# Antibody Fv designs against a Rhodanobacteraceae integrase

Target integrase: MTLRKPHSGKYLRPASEIALQSEQRLHKSLVRIGNDAAHYLRCFRTAHGRQLALNRVNAGIYVWTEAVWEHAPNRFQTMRKKRYTEHQPRIATLEANAARLYKGNPADYWCFPTLGDLDAFTDWYKAL

Starting Fv, numbered sequentially along each chain: VH: EVQLVESGGGLVQPGGSLRLSCAASGFTLSDYWIHWVRQAPGKGLEWVASINTSLGRTSYADSVKGRFTISADTSKNTAYLQMNSLRAEDTAVYYCAREYEDEYTGILHDALDYWGQGTLVTVSS VL: DIQMTQSPSSLSASVGDRVTITCRASQSTFLDLAWYQQKPGSAPSLLIYSITNLHSGVPSRFSGSRSGTDFTLTISSLQPEDFATYYCQQLQGGNIFTFGQGTKVEIK

Folding the sequences together gives this model.
Amino acid sequence: MTLRKPHSGKYLRPASEIALQSEQRLHKSLVRIGNDAAHYLRCFRTAHGRQLALNRVNAGIYVWTEAVWEHAPNRFQTMRKKRYTEHQPRIATLEANAARLYKGNPADYWCFPTLGDLDAFTDWYKAL
Amino acid sequence: EVQLVESGGGLVQPGGSLRLSCAASGFTLSDYWIHWVRQAPGKGLEWVASINTSLGRTSYADSVKGRFTISADTSKNTAYLQMNSLRAEDTAVYYCAREYEDEYTGILHDALDYWGQGTLVTVSS
Amino acid sequence: DIQMTQSPSSLSASVGDRVTITCRASQSTFLDLAWYQQKPGSAPSLLIYSITNLHSGVPSRFSGSRSGTDFTLTISSLQPEDFATYYCQQLQGGNIFTFGQGTKVEIK
Repeated sequence: MTLRKPHSGKYLRPASEIALQSEQRLHKSLVRIGNDAAHYLRCFRTAHGRQLALNRVNAGIYVWTEAVWEHAPNRFQTMRKKRYTEHQPRIATLEANAARLYKGNPADYWCFPTLGDLDAFTDWYKAL
Repeated sequence: EVQLVESGGGLVQPGGSLRLSCAASGFTLSDYWIHWVRQAPGKGLEWVASINTSLGRTSYADSVKGRFTISADTSKNTAYLQMNSLRAEDTAVYYCAREYEDEYTGILHDALDYWGQGTLVTVSS
Repeated sequence: DIQMTQSPSSLSASVGDRVTITCRASQSTFLDLAWYQQKPGSAPSLLIYSITNLHSGVPSRFSGSRSGTDFTLTISSLQPEDFATYYCQQLQGGNIFTFGQGTKVEIK
């Protein structure tokens, strides 16, 4: 039996520099939700209630959002890294912190090449 | 159990074409990013291309862009690398590999956890 | 693009030695890194992902670390089965994999 990396934080990495910079940008633009002590992610919502969660531990700008599929402008379509169907598993921390992104709902997972791309996406996403 | 099996390698002249196959078993190919990585004899590893069929996305190394095409047939759970306009410097063992994704969290670990055995492509006059 | 410079290109060591291999990134930002072992005649296998995390089944004598743009793979007590070539790898822009040139470890 292959032992998976646990959720307990035994081998957790500190937040990446780019994730911390991304968090600062999102904090200025969106409403913070969820538990501030969560290790893997920081969660936010738009004024209209749409949720977004930032991956804090990967070296890159990785974000979960509610599924936006073909509604996203073409410039962002190449930045989608994974599409979750409502049945596909995802990190359990989302359940308590950003439930609209958790299993039972479809979601998108994005990798933004630059902080400018994150800002542009966030501006679009919050207008929905 | 997860397996990737490459096939289709062989000897080809410069300017020729060859199609490699990567047959996946033990997992659904369309759920993962699949990569081709090559290794010239006595040399290091070089990433070549990747595909995610669920997203309809492909990526290519600059060294092969315009000459190679990655594709997949989800009904056969198989990825392909079509190699055109082959050059001597394309001589290598070609591996297919699966991007490491935590099965419980869905977090991508930015690494390749399963590799096939490789198939040799020799481009020579 | 980010380039990974791996050193040394080869080394010889005795069983029991502490071995270190370094991978240096051309830029100081935003890098996760993986390490692979490749034995002669075989495909690479994943040793370490996300700089420090051992992949399933990897012996605890292997460890990874980072200092700035320098990433280090350490084998605390070299064993005969550790004769292999080691590669570092990073992911650029979410889709582009870049490998170091490799380090061949020979057992004396």

All structures and effects on binding came from computational prediction, and none was measured.

## Design 1: VH p.Thr105Ser/p.Asp110Ser, VL p.Asp32His/p.Ser50Gly

Per the model, binding fell sharply relative to the parent, here the starting Fv, which was kept. VH Thr105 in CDR-H3 had packed against target Ile91, and VL Asp32 in CDR-L1 had hydrogen-bonded to the backbone of target Ala59. The other two residues had only grazed the target. The variant could not be placed reliably, leaving the cause unresolved.

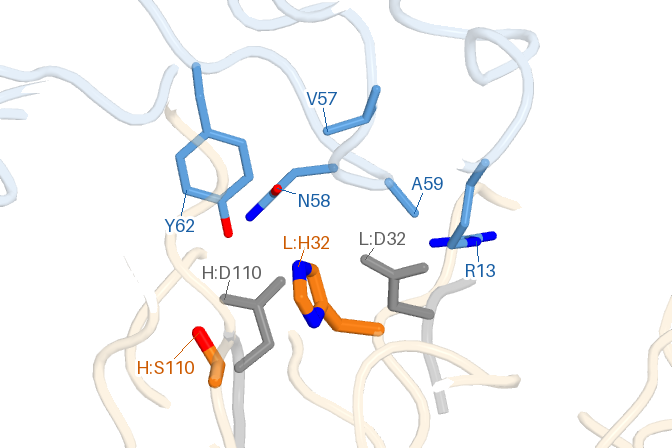
VL p.Asp32His and VH p.Asp110Ser overlaid on the parent's pose near target Ala59 and Tyr62, with old side chains gray, new ones orange and target residues blue. Here and below, any dashes link polar atoms that lie close in one sampled model; some don't hold up in repeat predictions, and the text doesn't count them.

## Design 2: VH p.Glu101Met/p.Thr105Asp/p.Gly106Ile, VL p.Asp32Lys

This variant was predicted to bind far less avidly than the parent and was dropped. Methionine could not reproduce the salt bridge from VH Glu101 to target Lys82, and lysine reversed the charge beside target Ala59. VH Thr105 and Gly106 had made backbone hydrogen bonds to target Ile91 and Tyr84, respectively. Again, no dependable pose emerged to separate these effects.

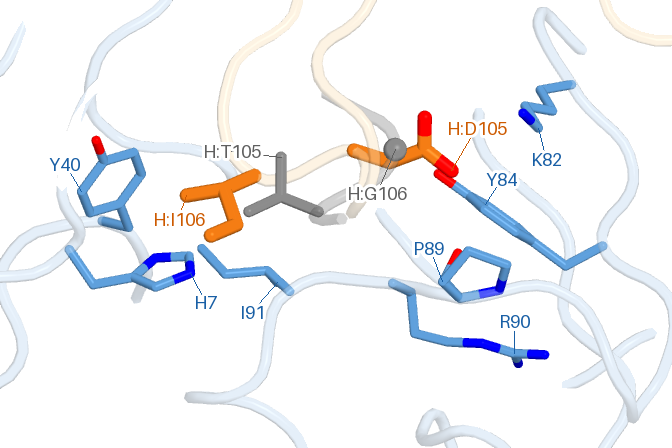
VH p.Thr105Asp/p.Gly106Ile overlaid on the parent's pose near target Tyr84 and Ile91.

## Design 3: VH p.Tyr104Leu, VL p.Phe30Leu/p.Asp32Trp/p.Ser56Lys

The predicted verdict for binding was little difference, so the parent stayed. In a shifted pose, VL Trp32 spread across target Arg13 and Val57 to Ala59, bonding to the Val57 backbone instead of Ala59. VL Leu30 lay against target Ser16 and Glu17, whereas phenylalanine had met Ile18. The other changes were peripheral. The new contacts apparently just offset the old.

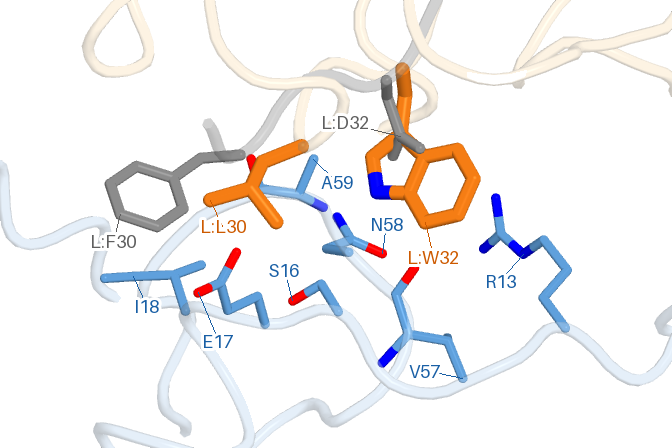
VL p.Phe30Leu/p.Asp32Trp near target Arg13, Glu17, Ile18 and Val57.

## Design 4: VH p.Ser54Asn/p.His109Tyr, VL p.Asn53Ser/p.Gly93Leu

These changes were flagged for a large predicted affinity gain, and the design became the parent. Two previously idle positions engaged: VH Tyr109 in CDR-H3 hydrogen-bonded to target Arg13 and packed against Asn58, while VL Leu93 in CDR-L3 reached target Met79 and Pro113. VL Ser53 in CDR-L2 turned a marginal Arg13 contact into a hydrogen bond, and VH Asn54 remained peripheral.

The pose shifted, costing the salt bridge between VH Glu101 and target Lys82. Added nonpolar burial and hydrogen bonding plausibly outweighed that loss, though no change was tested alone.

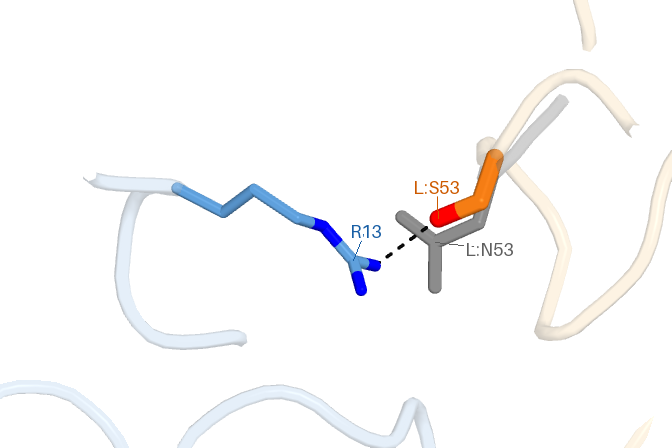
VL p.Asn53Ser beside target Arg13, with the earlier binder overlaid on the new pose.

## Design 5: VL p.Asp32Glu/p.Ile51Val/p.His55Tyr

The modelled complex bound more tightly than the parent's, and these changes were carried forward. VL Asp32 had by now only brushed target Ala59 and Tyr62. Glutamate, one methylene longer, hydrogen-bonded to the backbones of Ala59 and Gly60 and packed against Tyr62, suggesting that reach mattered.

In CDR-L2, VL Val51 preserved the contact with target Ala59, while VL Tyr55 stayed clear of the interface. VL Phe30 also moved from target Ile18 and Ile61 onto Cys111 and Phe112.

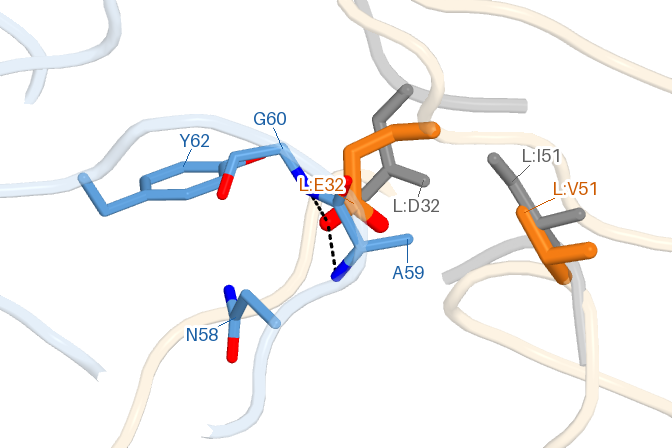
VL p.Asp32Glu/p.Ile51Val near target Ala59, Gly60 and Tyr62.

## Design 6: VH p.Asp110Glu, VL p.Leu91Thr

In the prediction, this variant looked like a much worse binder than the parent and was discarded. VH Asp110 had both hydrogen-bonded to target Tyr62 and formed a salt bridge with Lys81. Glutamate kept only the former bond despite its equal charge, so geometry probably mattered. VL Thr91 in CDR-L3 also lost leucine's faint contacts with target Tyr62 and Cys111.

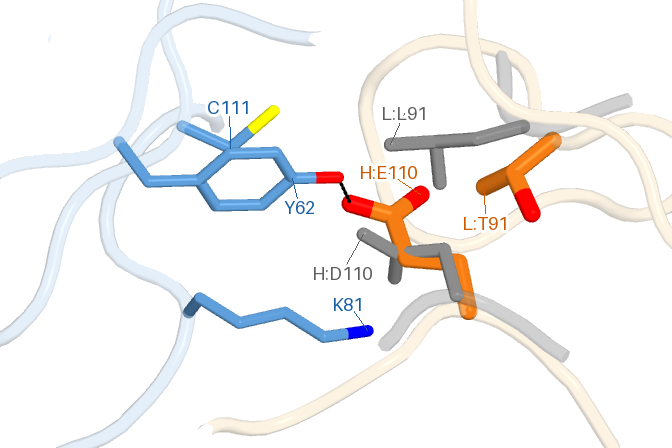
VH p.Asp110Glu and VL p.Leu91Thr near target Tyr62, Lys81 and Cys111.

## Design 7: VH p.Gly106Leu/p.Leu108Pro

Computed binding moved upward, making this design the parent. VH Gly106 no longer held any steady contact, and leucine supplied nonpolar surface against target Pro89 and Arg90. VH Pro108 retained packing against target Tyr109 but gave up leucine's Lys82 contact and backbone hydrogen bond to Asn58.

Proline may have stiffened CDR-H3 in a useful shape. VH Glu101 regained its salt bridge to target Lys82, and VH Asp110 gained packing against target Tyr62 and Lys81.

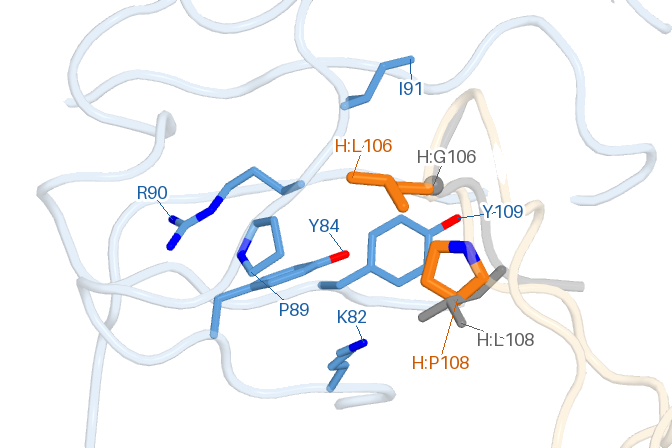
VH p.Gly106Leu/p.Leu108Pro near target Pro89, Arg90 and Tyr109.

## Design 8: VH p.Glu101Leu/p.Thr105Ser/p.Ile107Met, VL p.Leu91Phe

This variant was expected to bind much less avidly than the parent and was set aside. VH Leu101 abandoned the salt bridge to target Lys82, while VH Ser105 still met target Tyr40. VH Met107 added target Tyr40 and Asn55 to isoleucine's contacts, and VL Phe91 added target Lys81. That extra packing seemingly could not offset the lost charge pair and the displacement of VL Phe30 from target Cys111 and Phe112.

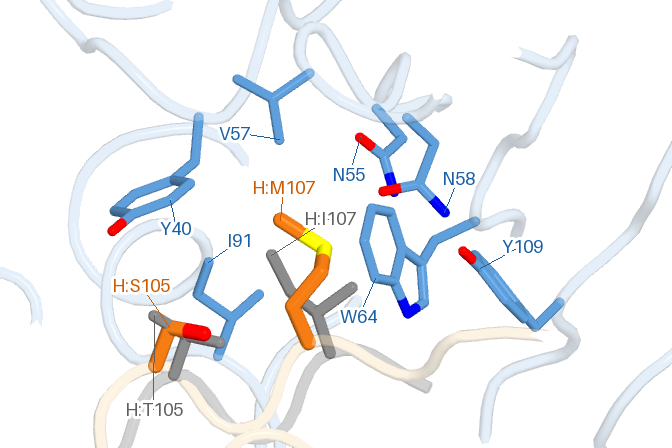
VH p.Thr105Ser/p.Ile107Met near target Tyr40, Asn55, Trp64 and Ile91.

## Design 9: VH p.Asp31Trp, VL p.Phe30Tyr/p.Gly94Glu

The computed verdict was essentially unchanged binding, and the parent was retained. VH Trp31 in CDR-H1 extended its contact from target Gln88 to include Pro89. VL Tyr30 packed against target Ile18 and Ile61 instead of Cys111 to Pro113, but kept the backbone bond to Pro113. VL Glu94 likewise preserved its backbone bond to target Thr78, which may explain the tolerance.

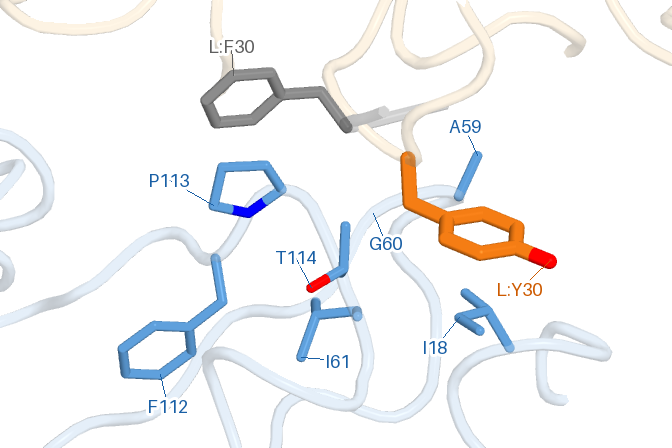
VL p.Phe30Tyr near target Ile18, Ile61 and Pro113.

## Design 10: VH p.Asn52Trp/p.Leu106Phe, VL p.Phe30Asp/p.Asn95Gln

The model flagged a large affinity loss, so the parent stood. VL Asp30 touched only target Ile18, surrendering the Cys111 to Pro113 patch and its backbone bond; a small carboxylate probably suited that nonpolar surface poorly. VL Gln95 lost asparagine's hydrogen bond to target Lys81. VH Trp52 in CDR-H2 gained packing against target Lys81 and Lys82, and VH Phe106 added a backbone bond to target Tyr84, without compensating.

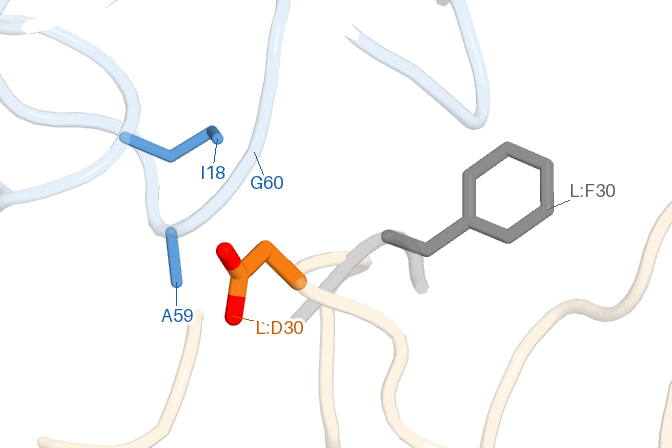
VL p.Phe30Asp near target Ile18, with the parent overlaid on the new pose.

## Design 11: VL p.Leu31Val/p.Glu32Tyr/p.Leu93Lys

The predicted complex bound far less tightly than the parent's and was not pursued. VL Tyr32 still met target Tyr62 but lost both backbone bonds to Ala59 and Gly60. VL Lys93 retained target Pro113 while releasing Thr78 and Met79, consistent with leucine better suiting this partly greasy site. New packing by VL Val31 against target Cys111 and Pro113 was evidently insufficient.

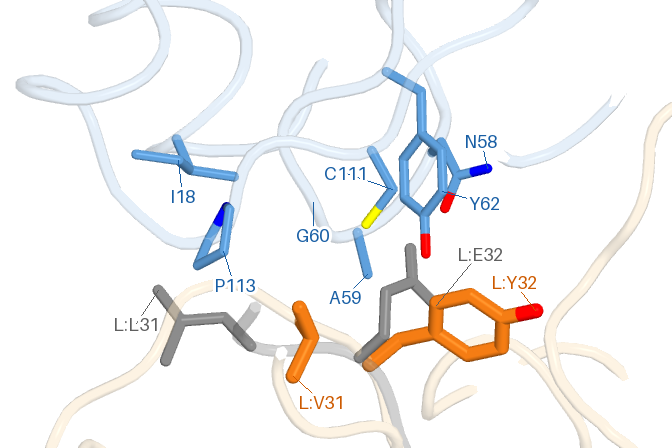
VL p.Leu31Val/p.Glu32Tyr near target Ala59, Gly60, Tyr62 and Pro113.

## Design 12: VH p.Tyr104Phe/p.Ile107Val, VL p.Ser53Thr/p.Gly94Arg

This variant looked like a worse binder in the model, and the parent remained. VH Phe104 moved from target His7 to Tyr40 and Ile91, while the shorter VH Val107 exchanged target Ile91 for Tyr109. VL Thr53 conserved the hydroxyl and its bond to target Arg13. VL Arg94 lost the backbone bond to target Thr78. Since glutamate had kept that bond, the loss of glycine alone was an unlikely explanation.

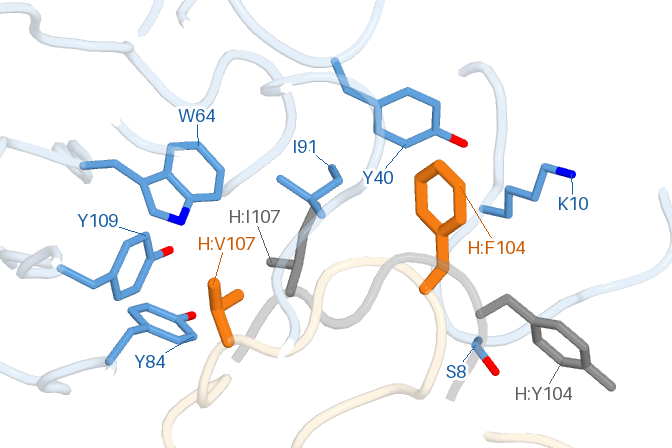
VH p.Tyr104Phe/p.Ile107Val near target Tyr40, Trp64, Ile91 and Tyr109.

## Design 13: VH p.Asp31Asn/p.Leu55Val/p.Glu99Asn/p.Asp110Trp

Per the model, binding declined, and the changes were not kept. VH Asn99 and Trp110 removed both salt bridges to target Lys81, a plausible cause, and the hydrogen bond to Tyr62 went too. VH Val55 in CDR-H2 reached only target Lys82, whereas leucine had also covered Arg80 and Arg83. VH Asn31 did gain a hydrogen bond to target Gln88.

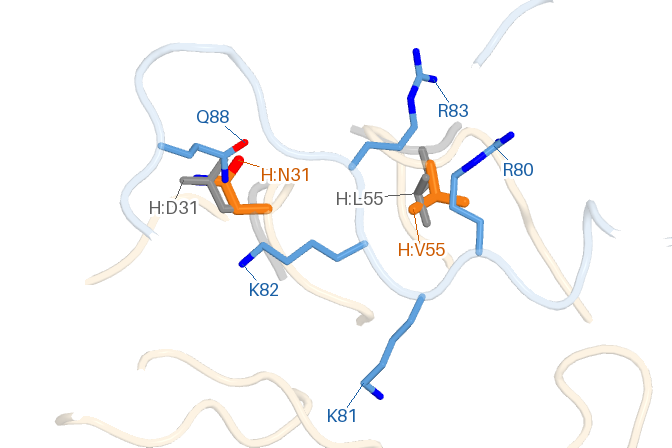
VH p.Asp31Asn/p.Leu55Val near target Arg80, Lys82, Arg83 and Gln88.

## Design 14: VH p.Asp110Gln, VL p.Thr29Phe

This variant was predicted to bind less avidly than the parent, which was kept. Neutral VH Gln110 still hydrogen-bonded to target Tyr62 but could not form the salt bridge to Lys81, and the bridge from VH Glu99 also disappeared. As in design 6, the Tyr62 bond alone seemed inadequate. VL Phe29 merely skimmed target Pro113, against which threonine had packed.

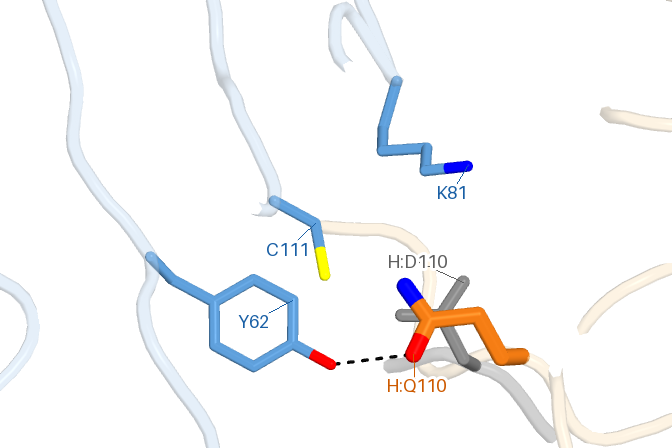
VH p.Asp110Gln near target Tyr62, Lys81 and Cys111.

## Design 15: VH p.Asn52Ser, VL p.Thr52Ser/p.Asn95Gly/p.Ile96Arg

The predicted verdict was about equal binding, leaving the parent in place. VL Ser52 lost a hydrogen bond to target Arg13, and VL Gly95 lost one to target Lys81. Neither VH Ser52 nor VL Arg96 engaged the target. The lost bonds were perhaps redundant, or were offset by new contacts between VH Asn54 and target Arg83.

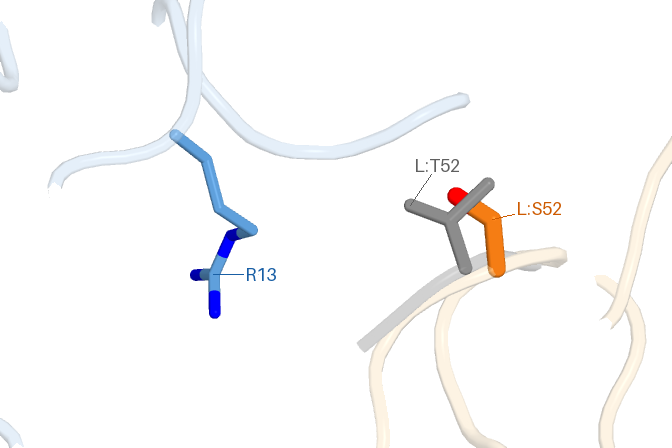
VL p.Thr52Ser beside target Arg13.

## Design 16: VH p.Trp33Asp/p.Leu106Arg/p.Tyr109Arg, VL p.Leu31Gly

These changes were flagged for a large predicted affinity loss and dropped. VH Asp33 in CDR-H1 lost tryptophan's hydrogen bond to the target Lys81 backbone, and VH Arg109 lost tyrosine's packing against target Asn58. VH Arg106 bonded through its backbone to target Tyr84 but left Arg90. Added positive charge may have suited this basic surface poorly. VL position 31 remained marginal.

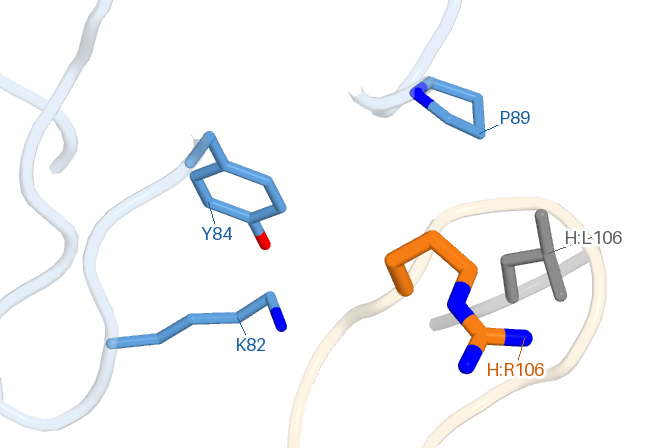
VH p.Leu106Arg near target Tyr84 and Pro89, with the parent overlaid on the new pose.

## Design 17: VH p.Arg57Gln/p.Glu99Asp, VL p.Phe30Val/p.Leu31Gly

The modelled complex bound less tightly than the parent's, so the parent stayed. VH Gln57 in CDR-H2 preserved the hydrogen bond to the target Gln77 backbone, but VH Asp99 lost the Lys81 salt bridge, probably for lack of reach. VL Val30 lost target Cys111, Phe112 and the backbone bond to Pro113. Next to the still marginal VL Gly31, VL Glu32 lost its bond to target Gly60.

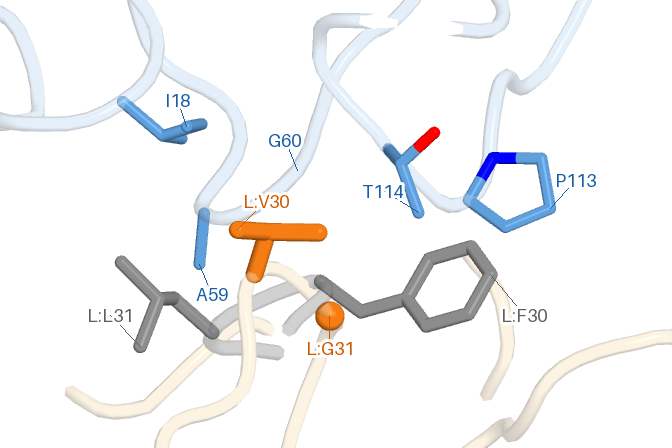
VL p.Phe30Val/p.Leu31Gly near target Ile18, Gly60 and Pro113, with the parent overlaid on the new pose.

## The final design and the target's preferences

Design 7 was best overall, with a confidently modelled interface and far better predicted binding than the start. It carried VH p.Ser54Asn/p.Gly106Leu/p.Leu108Pro/p.His109Tyr and VL p.Asp32Glu/p.Ile51Val/p.Asn53Ser/p.His55Tyr/p.Gly93Leu.

Final sequence: VH: EVQLVESGGGLVQPGGSLRLSCAASGFTLSDYWIHWVRQAPGKGLEWVASINTNLGRTSYADSVKGRFTISADTSKNTAYLQMNSLRAEDTAVYYCAREYEDEYTLIPYDALDYWGQGTLVTVSS VL: DIQMTQSPSSLSASVGDRVTITCRASQSTFLELAWYQQKPGSAPSLLIYSVTSLYSGVPSRFSGSRSGTDFTLTISSLQPEDFATYYCQQLQLGNIFTFGQGTKVEIK

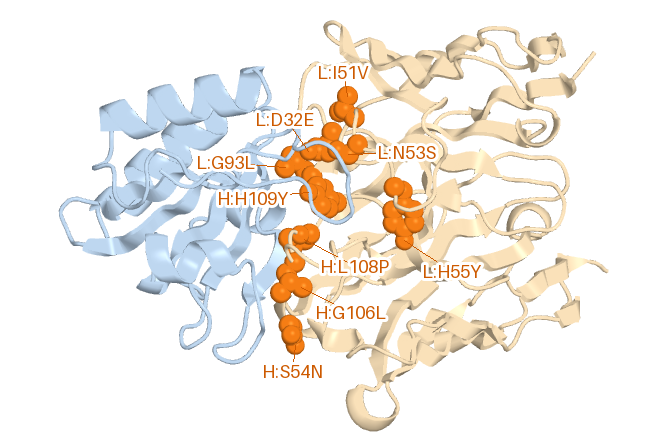
The final complex, with the target pale blue, the binder pale orange and side chains differing from the start as orange spheres.

The predictions favored carboxylates of the right length facing the target's lysines: VH Glu99 and Asp110 for Lys81, and VH Glu101 for Lys82. They also favored VH Trp33 bonding to the target Lys81 backbone, VL Glu32 reaching the backbones of target Ala59 and Gly60, and small hydroxyl side chains in CDR-L2 for target Arg13.

Around these polar anchors, the preferred packing came from VH Leu106 on target Pro89 and Arg90, VH Ile107 on target Trp64 and Ile91, and VH Pro108 and Tyr109 on target Tyr109 and Asn58, respectively. VL Leu93 and an aromatic residue at VL 30 suited the surface around target Pro113.

The predictions argued against neutralizing or resizing the three VH acids, and against charge at VL 30, VL 93, VH 106 or VH 109. Because changes always came in groups, each preference remained an inference.